Designing a nanobody against integration host factor subunit alpha

The target is bacterial integration host factor subunit alpha: MTLTKAELADILVDKVSNVTKNDAKEIVELFFEEIRSTLASGEEIKISGFGNFQLRDKPQRPGRNPKTGEEVPITARRVVTFHASQKLKSMVEHYYDKQR

The starting nanobody, numbered sequentially rather than by an antibody scheme, is: QVQLVESGGGLVRTGGSLRLSCAASGSVNIHSIFKWYRQAPGLQREWIATIFYGGLIIYASSVEGRFTGSRENEETVYLYLNNLEPEDTAVYYCEVLLPREGKSYWGQGTQVTVSS

Predicted starting complex, target first:
């Protein structure tokens, strides 16, 4: 099963008192919108116990069309990478071990 | 209409700790998003943390591990400043964003001064 924003909203309703489903949906959307806008502004994000989102600027560099062999430059770009915290890595490994 | 009051700033030695608080009065609710910022003299305002209802918090990478946010209720958030250095000297600001109104409100700031 793949966790969705709708399912996160269900979890919030279950875990946080006095939160309706509609409130939970809005909170989830605002959370991810804040993450998107923060990263888009050039700020890196750390979420304690979860991981961090880092920004890396990749310069233009040589590339090649695989069909023709002709040089086609790879354009400069900014990418987002995610690095799991040690807590997250340990939890994932525990679940894997438990399932064996 | 919302008014915000930051408090808890002051003078502290290097390595010290402070707890800042931000109290909102007026129409805030569970949709309200609190943010902490700081601004040192001559520098641009720096985002520190965003605090959602229920204790969901995101931090700027520059302060993660030393600063911890929390939310007591719909109206009050804290920022715990640990292992302070002279570079942390700034006015610390609280903002509350009201998404349904499309507006945000700011407090007056609280001065934090870290001496060597």
């Amino acid at each position: 099963m793949t966790l969705t924003k709708a399912e996160l909203a269900d979890i919030l309703v279950d875990k946080v008192s006095n939160v309706t489903k509609n409130d939970a949906k809005e909170i989830v959307e605002l959370f991810f919108e804040e993450i998107r806008s923060t990263l888009a502004s050039g700020e890196e994000i750390k979420i304690s116990g979860f991981g961090n989102f880092q920004l890396r600027d990749k310069p233009q560099r040589p590339g090649r069309n695989p069909k023709t062999g002709e040089e086609v430059p790879i354009t400069a770009r900014r990418v987002v990478t995610f690095h799991a915290s040690q807590k997250l890595k340990s939890m994932v490994e525990h679940y894997y071990d438990k399932q064996r | 209409q919302v008014q915000l009051v930051e408090s808890g700033g002051g003078l502290v030695r290097t390595g010290g700790s402070l707890r800042l608080s931000c109290a909102a009065s007026g129409s805030v609710n569970i949709h309200s998003i609190f943010k902490w910022y700081r601004q040192a003299p001559g520098l641009q305002r720096e985002w520190i943390a965003t605090i959602f209802y229920g204790g969901l918090i995101i931090y700027a990478s520059s302060v993660e591990g030393r600063f911890t946010g929390s939310r007591e209720n719909e109206e009050t958030v804290y920022l715990y400043l640990n292992n302070l250095e002279p570079e942390d000297t700034a006015v610390y600001y609280c903002e509350v964003l009201l998404p349904r109104e499309g507006k945000s409100y700011w407090g007056q700031g609280t001065q934090v001064t870290v001496s060597s």

All structures here are predicted, and every binding outcome is computed from them rather than measured.

Trial 1. P99M and R100Y place methionine and tyrosine in the binder's CDR3. The starting sequence, our first working design, has no reliable pose, so the old residues have no assignable contacts. Does this variant show enhanced predicted affinity over the working design? Result: No, it is diminished. The variant also lacks a reliable pose, leaving no contacts to explain the decline. Neither mutation is kept.

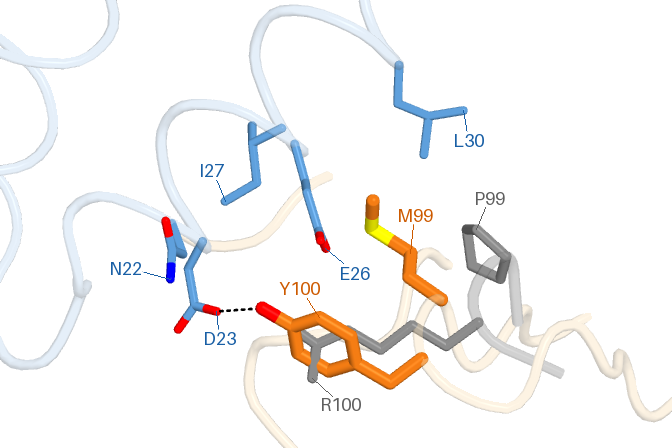
P99M and R100Y are shown with target D23, E26, I27 and L30, with old side chains in gray, new ones in orange and target residues in blue. Each close-up shows one of several predicted models, with close polar atoms joined by dashes; the discussion ignores those that don't recur across predictions.

Trial 2. F52P and Y53D replace two aromatic residues in the binder's CDR2, neither with an established partner, with proline and aspartate. Does the variant gain or lose affinity? Result: It is predicted to lose affinity. Its placement on the target remains uncertain, so the cause is unclear. Both aromatic residues stay.

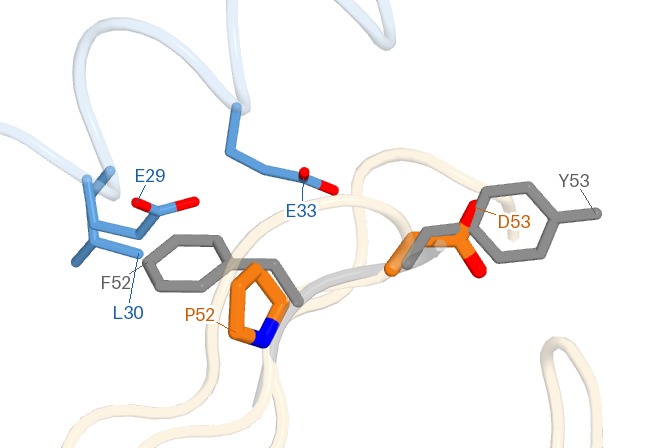
F52P and Y53D are shown with target E29, L30 and E33, with the old binder overlaid on the new pose.

Trial 3. I30V shortens a side chain in the binder's CDR1, and I58M puts a flexible, unbranched one in CDR2. Neither isoleucine has dependable contacts. True or false: is this variant predicted to bind less tightly than the working design? Result: False; it is predicted to bind more tightly. A credible pose appears, with binder V30 against target I27 and binder M58 among target F31, I35 and I45. Methionine may adapt well to this hydrophobic patch between helix and strand, but neither mutation is tested alone. Both enter the working design.

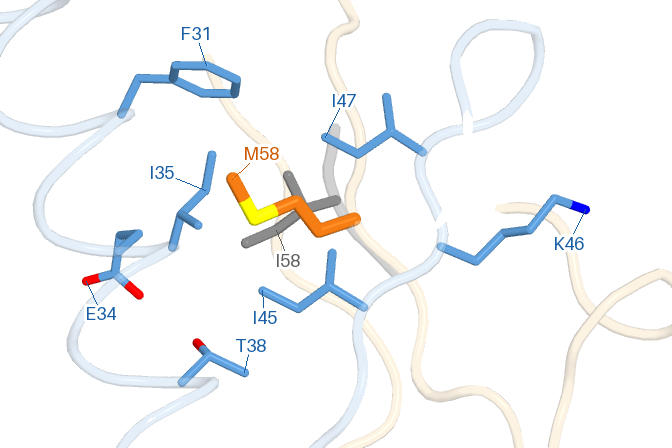
I58M is shown with target F31, E34, I35, I45 and I47.

Trial 4. F52Y adds a hydroxyl to the binder's CDR2 phenylalanine, which rests against target F31 and E34. Does it cost us anything in binding? Result: Yes, a great deal of predicted binding is lost. The nanobody can no longer be placed with confidence. One possible reason is that the site has no room for a longer side chain with a polar tip. The working design keeps F52.

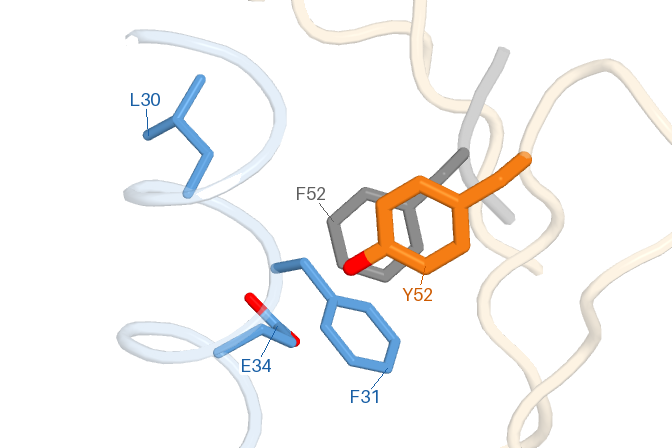
F52Y is shown with target L30, F31 and E34.

Trial 5. H31F changes a binder CDR1 histidine that hydrogen-bonds to target D23 and E26 and lies against both, as well as L30. Does the variant show enhanced affinity? Result: No, predicted affinity is comparable. The new phenylalanine touches target D23 and I27 without the hydrogen bonds, and binder I33 loses contact with target E34. Either those bonds contribute little or the new nonpolar contact offsets them. The mutation is not adopted.

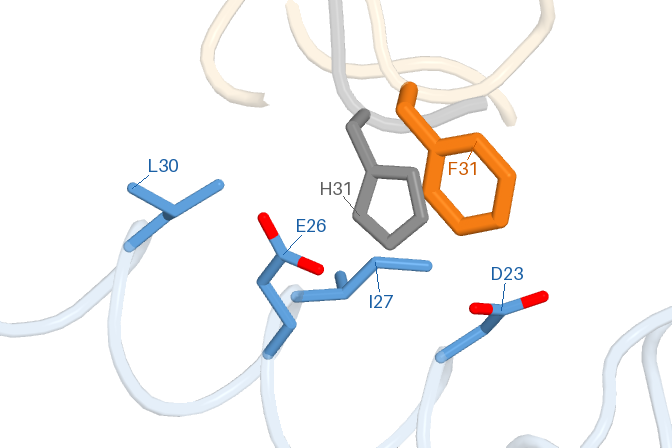
H31F is shown with target D23, E26, I27 and L30.

Trial 6. Y59E in CDR2 and P99K in CDR3 introduce two charges. Binder Y59 shares a backbone hydrogen bond with target K46, and binder P99 touches target L30. Does the variant gain or lose affinity? Result: It gains predicted affinity. Binder E59 keeps the backbone bond, while K99 retains target L30 and adds a salt bridge to target E34. In the binder's framework, S61 gains packing and a backbone hydrogen bond with target E44, while E64 loses its packing and salt bridge with target K46. Fuller pairing with the target strand or the new charge pair could account for the gain. Both mutations are carried forward.

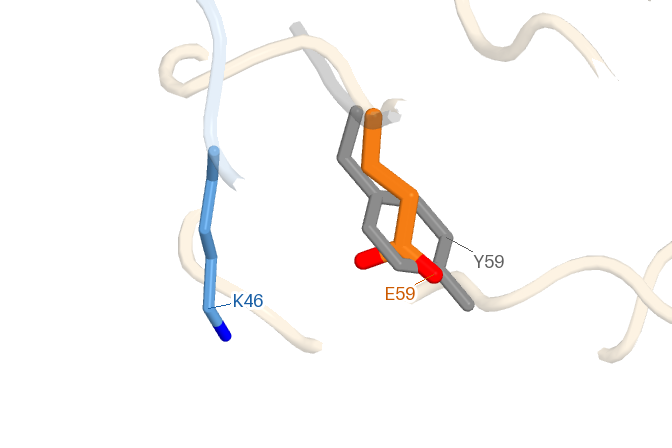
Y59E is shown with target K46.

Trial 7. K35H replaces a binder CDR1 lysine that forms a salt bridge with target E34. True or false: is binding expected to be weaker than in the working design? Result: True, the variant is predicted to bind less tightly. Histidine only grazes target E34, and binder K99 also loses its bridge to that glutamate. Being shorter and mostly uncharged, histidine probably cannot serve the acidic helix as lysine does. Binder K35 stays.

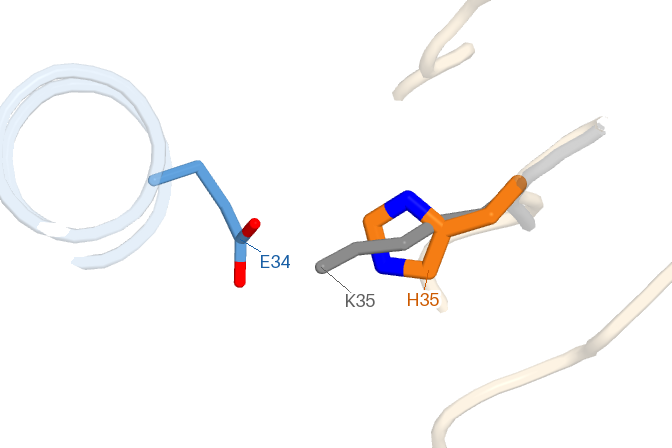
K35H is shown with target E34.

Trial 8. F52Y is made in the updated working design, where binder F52 contacts target L30, F31 and E34. Does it cost us binding in this setting? Result: Yes, predicted binding falls sharply. Once again no reliable pose remains. The same outcome in two backgrounds suggests that the site itself cannot accommodate the hydroxyl, and the mutation is dropped.

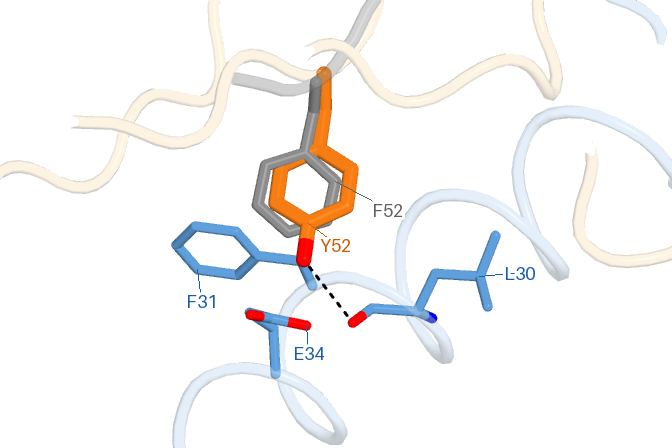
F52Y is shown beside target L30, F31 and E34.

Trial 9. V30T in CDR1 and Y53R in CDR2 make two binder positions more polar. The valine currently touches target D23, and the tyrosine leans on target V19. Does the variant show enhanced affinity? Result: No, computed affinity is diminished. Threonine finds no lasting partner, arginine only brushes target V19 and I27, and binder S61 loses its backbone bond and packing with target E44. Poorer packing is a plausible cause, though the two effects cannot be separated. Neither mutation is kept.

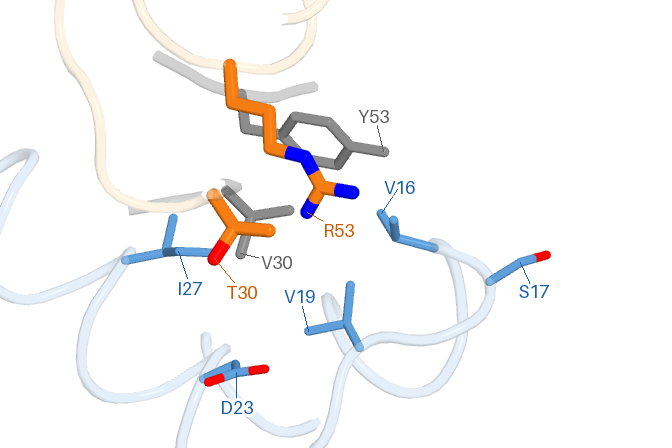
Y53R and V30T are shown with target V16, S17, V19, D23 and I27.

Trial 10. F52W enlarges the binder's CDR2 ring that sits on target L30, F31 and E34. Does the variant gain or lose affinity? Result: It suffers a large loss of predicted affinity. Tryptophan reaches the same target residues, but binder I33 and M58 lose contact with target E34, and binder framework residue W47 loses target I45. The extra bulk may hold the surrounding surfaces apart. The working design is unchanged.

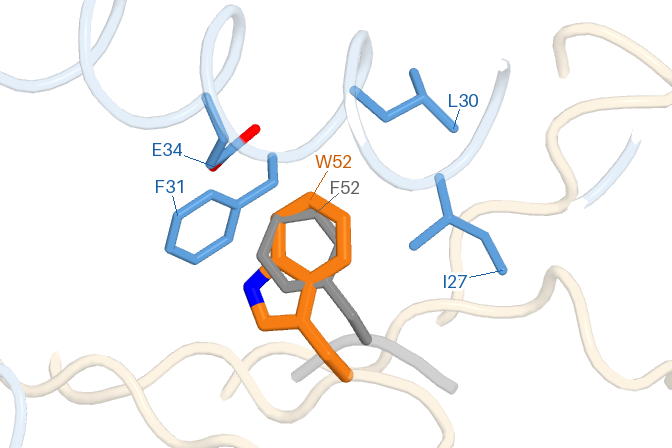
F52W is shown with target I27, L30, F31 and E34.

Trial 11. L56H and I57S exchange two hydrophobic CDR2 residues for polar ones. Binder L56 rests on target F31, while binder I57 scarcely reaches target I47. True or false: is this variant expected to bind less tightly? Result: True, modelled binding is weaker. Histidine makes no stable contact, and serine remains at the fringe of target I47. Losing the leucine's cover over target F31 is a likely contributor, although the pair does not isolate it. Both mutations are set aside.

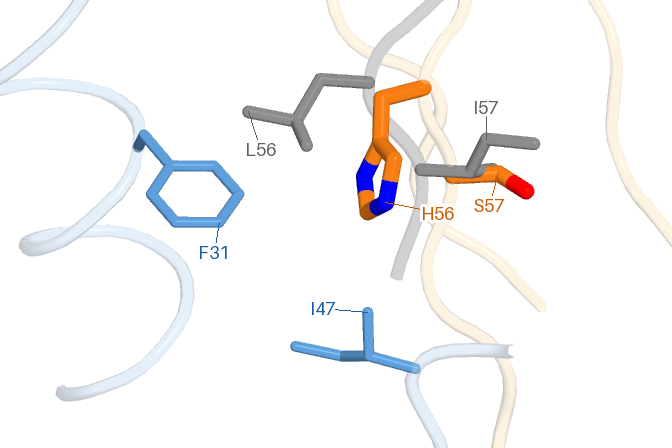
L56H and I57S are shown with target F31 and I47.

Trial 12. H31L puts leucine in place of the binder's CDR1 histidine, which touches and hydrogen-bonds to target D23 and E26. Does it cost us anything in binding? Result: No, it gains predicted binding. Leucine gives up the hydrogen bonds but stays against both residues and also reaches target I27. Meanwhile, binder Y53 gains contact with target V16 and a hydrogen bond to the backbone of target S17. Since phenylalanine also reaches I27 without a benefit, leucine's smaller, aliphatic shape may be what helps. H31L joins the working design.

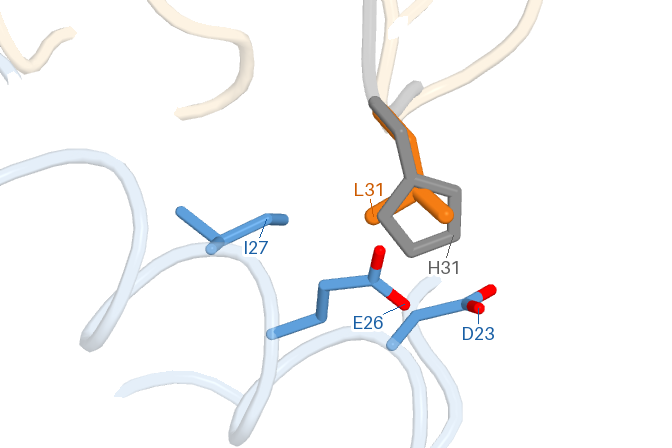
H31L is shown with target D23, E26 and I27.

Trial 13. L31Y swaps that binder leucine, which lies against target D23, E26 and I27, for tyrosine. Does the variant show enhanced affinity? Result: No, predicted affinity is greatly diminished. Tyrosine hydrogen-bonds to target D23 and E26 and contacts L30 instead of I27. Binder M58 picks up target I47, but binder Y53 loses its bond to target S17. As with histidine, bonding to the two acids seems to be worth less than a compact nonpolar fit. Leucine stays.

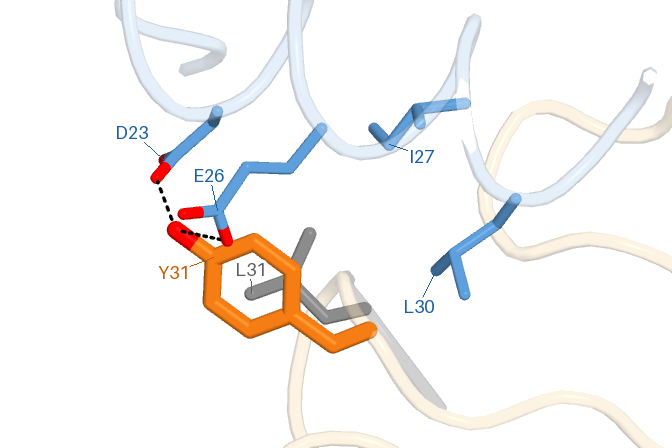
L31Y is shown with target D23, E26, I27 and L30.

Trial 14. F52L replaces the binder's CDR2 ring, still against target L30, F31 and E34, with a smaller aliphatic group. Does the variant gain or lose affinity? Result: It is predicted to gain affinity. Leucine keeps target L30 and F31 and releases E34, which binder T50 now touches. Binder V30 also regains target I27. Together with the tyrosine and tryptophan results, this suggests a tight site where less bulk lets neighboring residues settle onto the helix. F52L is carried forward.

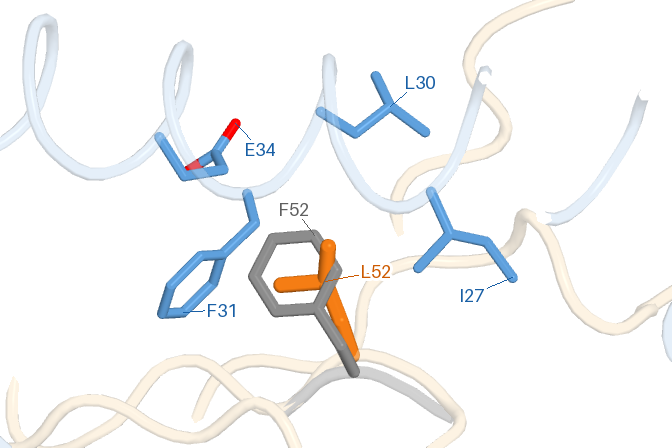
F52L is shown with target I27, L30, F31 and E34.

Trial 15. K99Y changes the binder's CDR3 lysine, which touches target L30 and now makes its salt bridge with target E33. True or false: is binding expected to weaken? Result: False; predicted binding is roughly equal. Tyrosine keeps the L30 contact without the salt bridge, and binder L31 loses contact with target D23. The bridge therefore appears dispensable. The working design retains lysine.

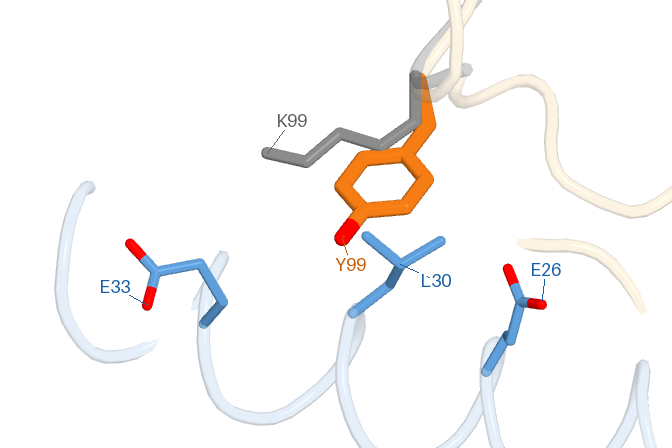
K99Y is shown with target E26, L30 and E33.

Trial 16. K99N substitutes a short, neutral side chain for the same binder lysine, whose partners are target L30 and E33. Does it cost us anything in binding? Result: No cost; predicted binding holds about level. Asparagine has no persistent target contact, but binder R100 forms a salt bridge with target E33, so the neighboring arginine may compensate. The mutation is not adopted.

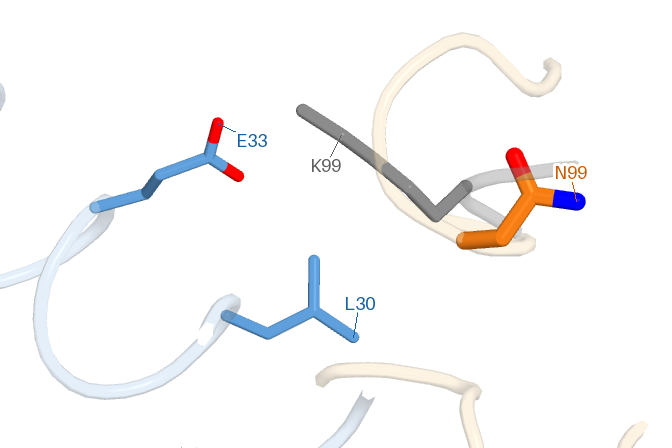
K99N is shown with target L30 and E33.

Trial 17. Y53H and E59W both alter CDR2. Binder Y53 lies against target V16 and V19 and hydrogen-bonds to the backbone of S17, while binder E59 pairs backbone to backbone with target K46. Does the variant show enhanced affinity? Result: No, computed affinity is much lower. Histidine only skims target V16, although tryptophan preserves the backbone bond. Binder M58 gains target I47, but binder L31 and T50 lose target D23 and E34, respectively, and binder S61 loses its bond to target E44. A looser hold on the target loop, disturbed strand pairing, or both could be responsible. Neither mutation is kept.

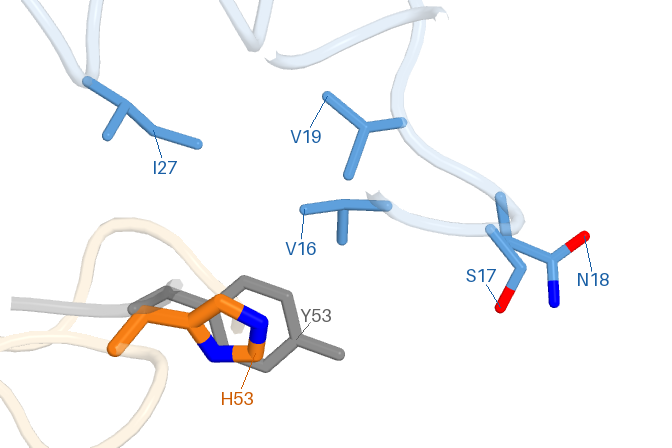
Y53H is shown with target V16, S17, N18, V19 and I27.

The best design overall comes from trial 14 and carries I30V, H31L, F52L, I58M, Y59E and P99K. It has a confidently modelled interface and is predicted to bind far better than the start.

Its sequence is: QVQLVESGGGLVRTGGSLRLSCAASGSVNVLSIFKWYRQAPGLQREWIATILYGGLIMEASSVEGRFTGSRENEETVYLYLNNLEPEDTAVYYCEVLLKREGKSYWGQGTQVTVSS

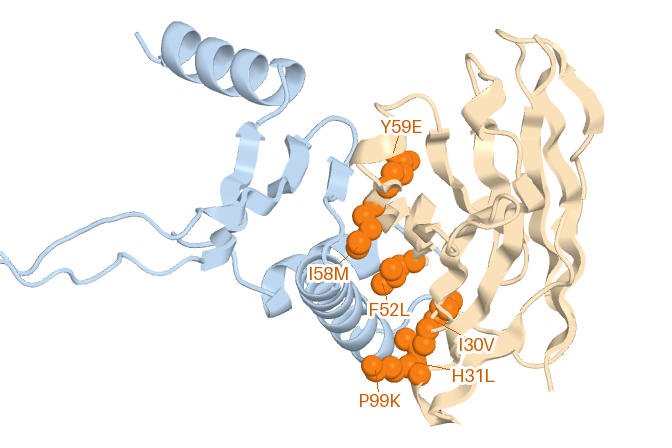
The final complex shows the target in pale blue and the binder in pale orange, with side chains that differ from the start as orange spheres.

The predictions favor a binder that covers the target's hydrophobic helix face with moderately sized nonpolar side chains. Binder V30 and L31 meet target I27, binder L52 and L56 meet target F31, and binder M58 spans target F31, I35 and I45. The leucines at binder positions 31 and 52 have the clearest support, because each improves predicted binding as a single mutation. Binder I33, W47 and T50 add packing but are never varied.

Around this core, the predictions favor a long, positive side chain at binder position 35 to pair with target E34. They also favor keeping binder Y53 against the target loop at V16, S17 and V19, though that evidence comes from paired mutations. Binder positions 59 and 61 hold target K46 and E44 through backbone hydrogen bonds, and the bond at 59 survives every side chain tried. Binder K99 and R100 meet target E33 and E26, but position 99 also tolerates tyrosine or asparagine.

The predictions argue against tyrosine or tryptophan at binder position 52, tyrosine at 31 and histidine at 35, and less certainly against polar replacements at 30 and 56. On this helix, they tend to reward a close nonpolar fit over added bulk or extra side-chain hydrogen bonds.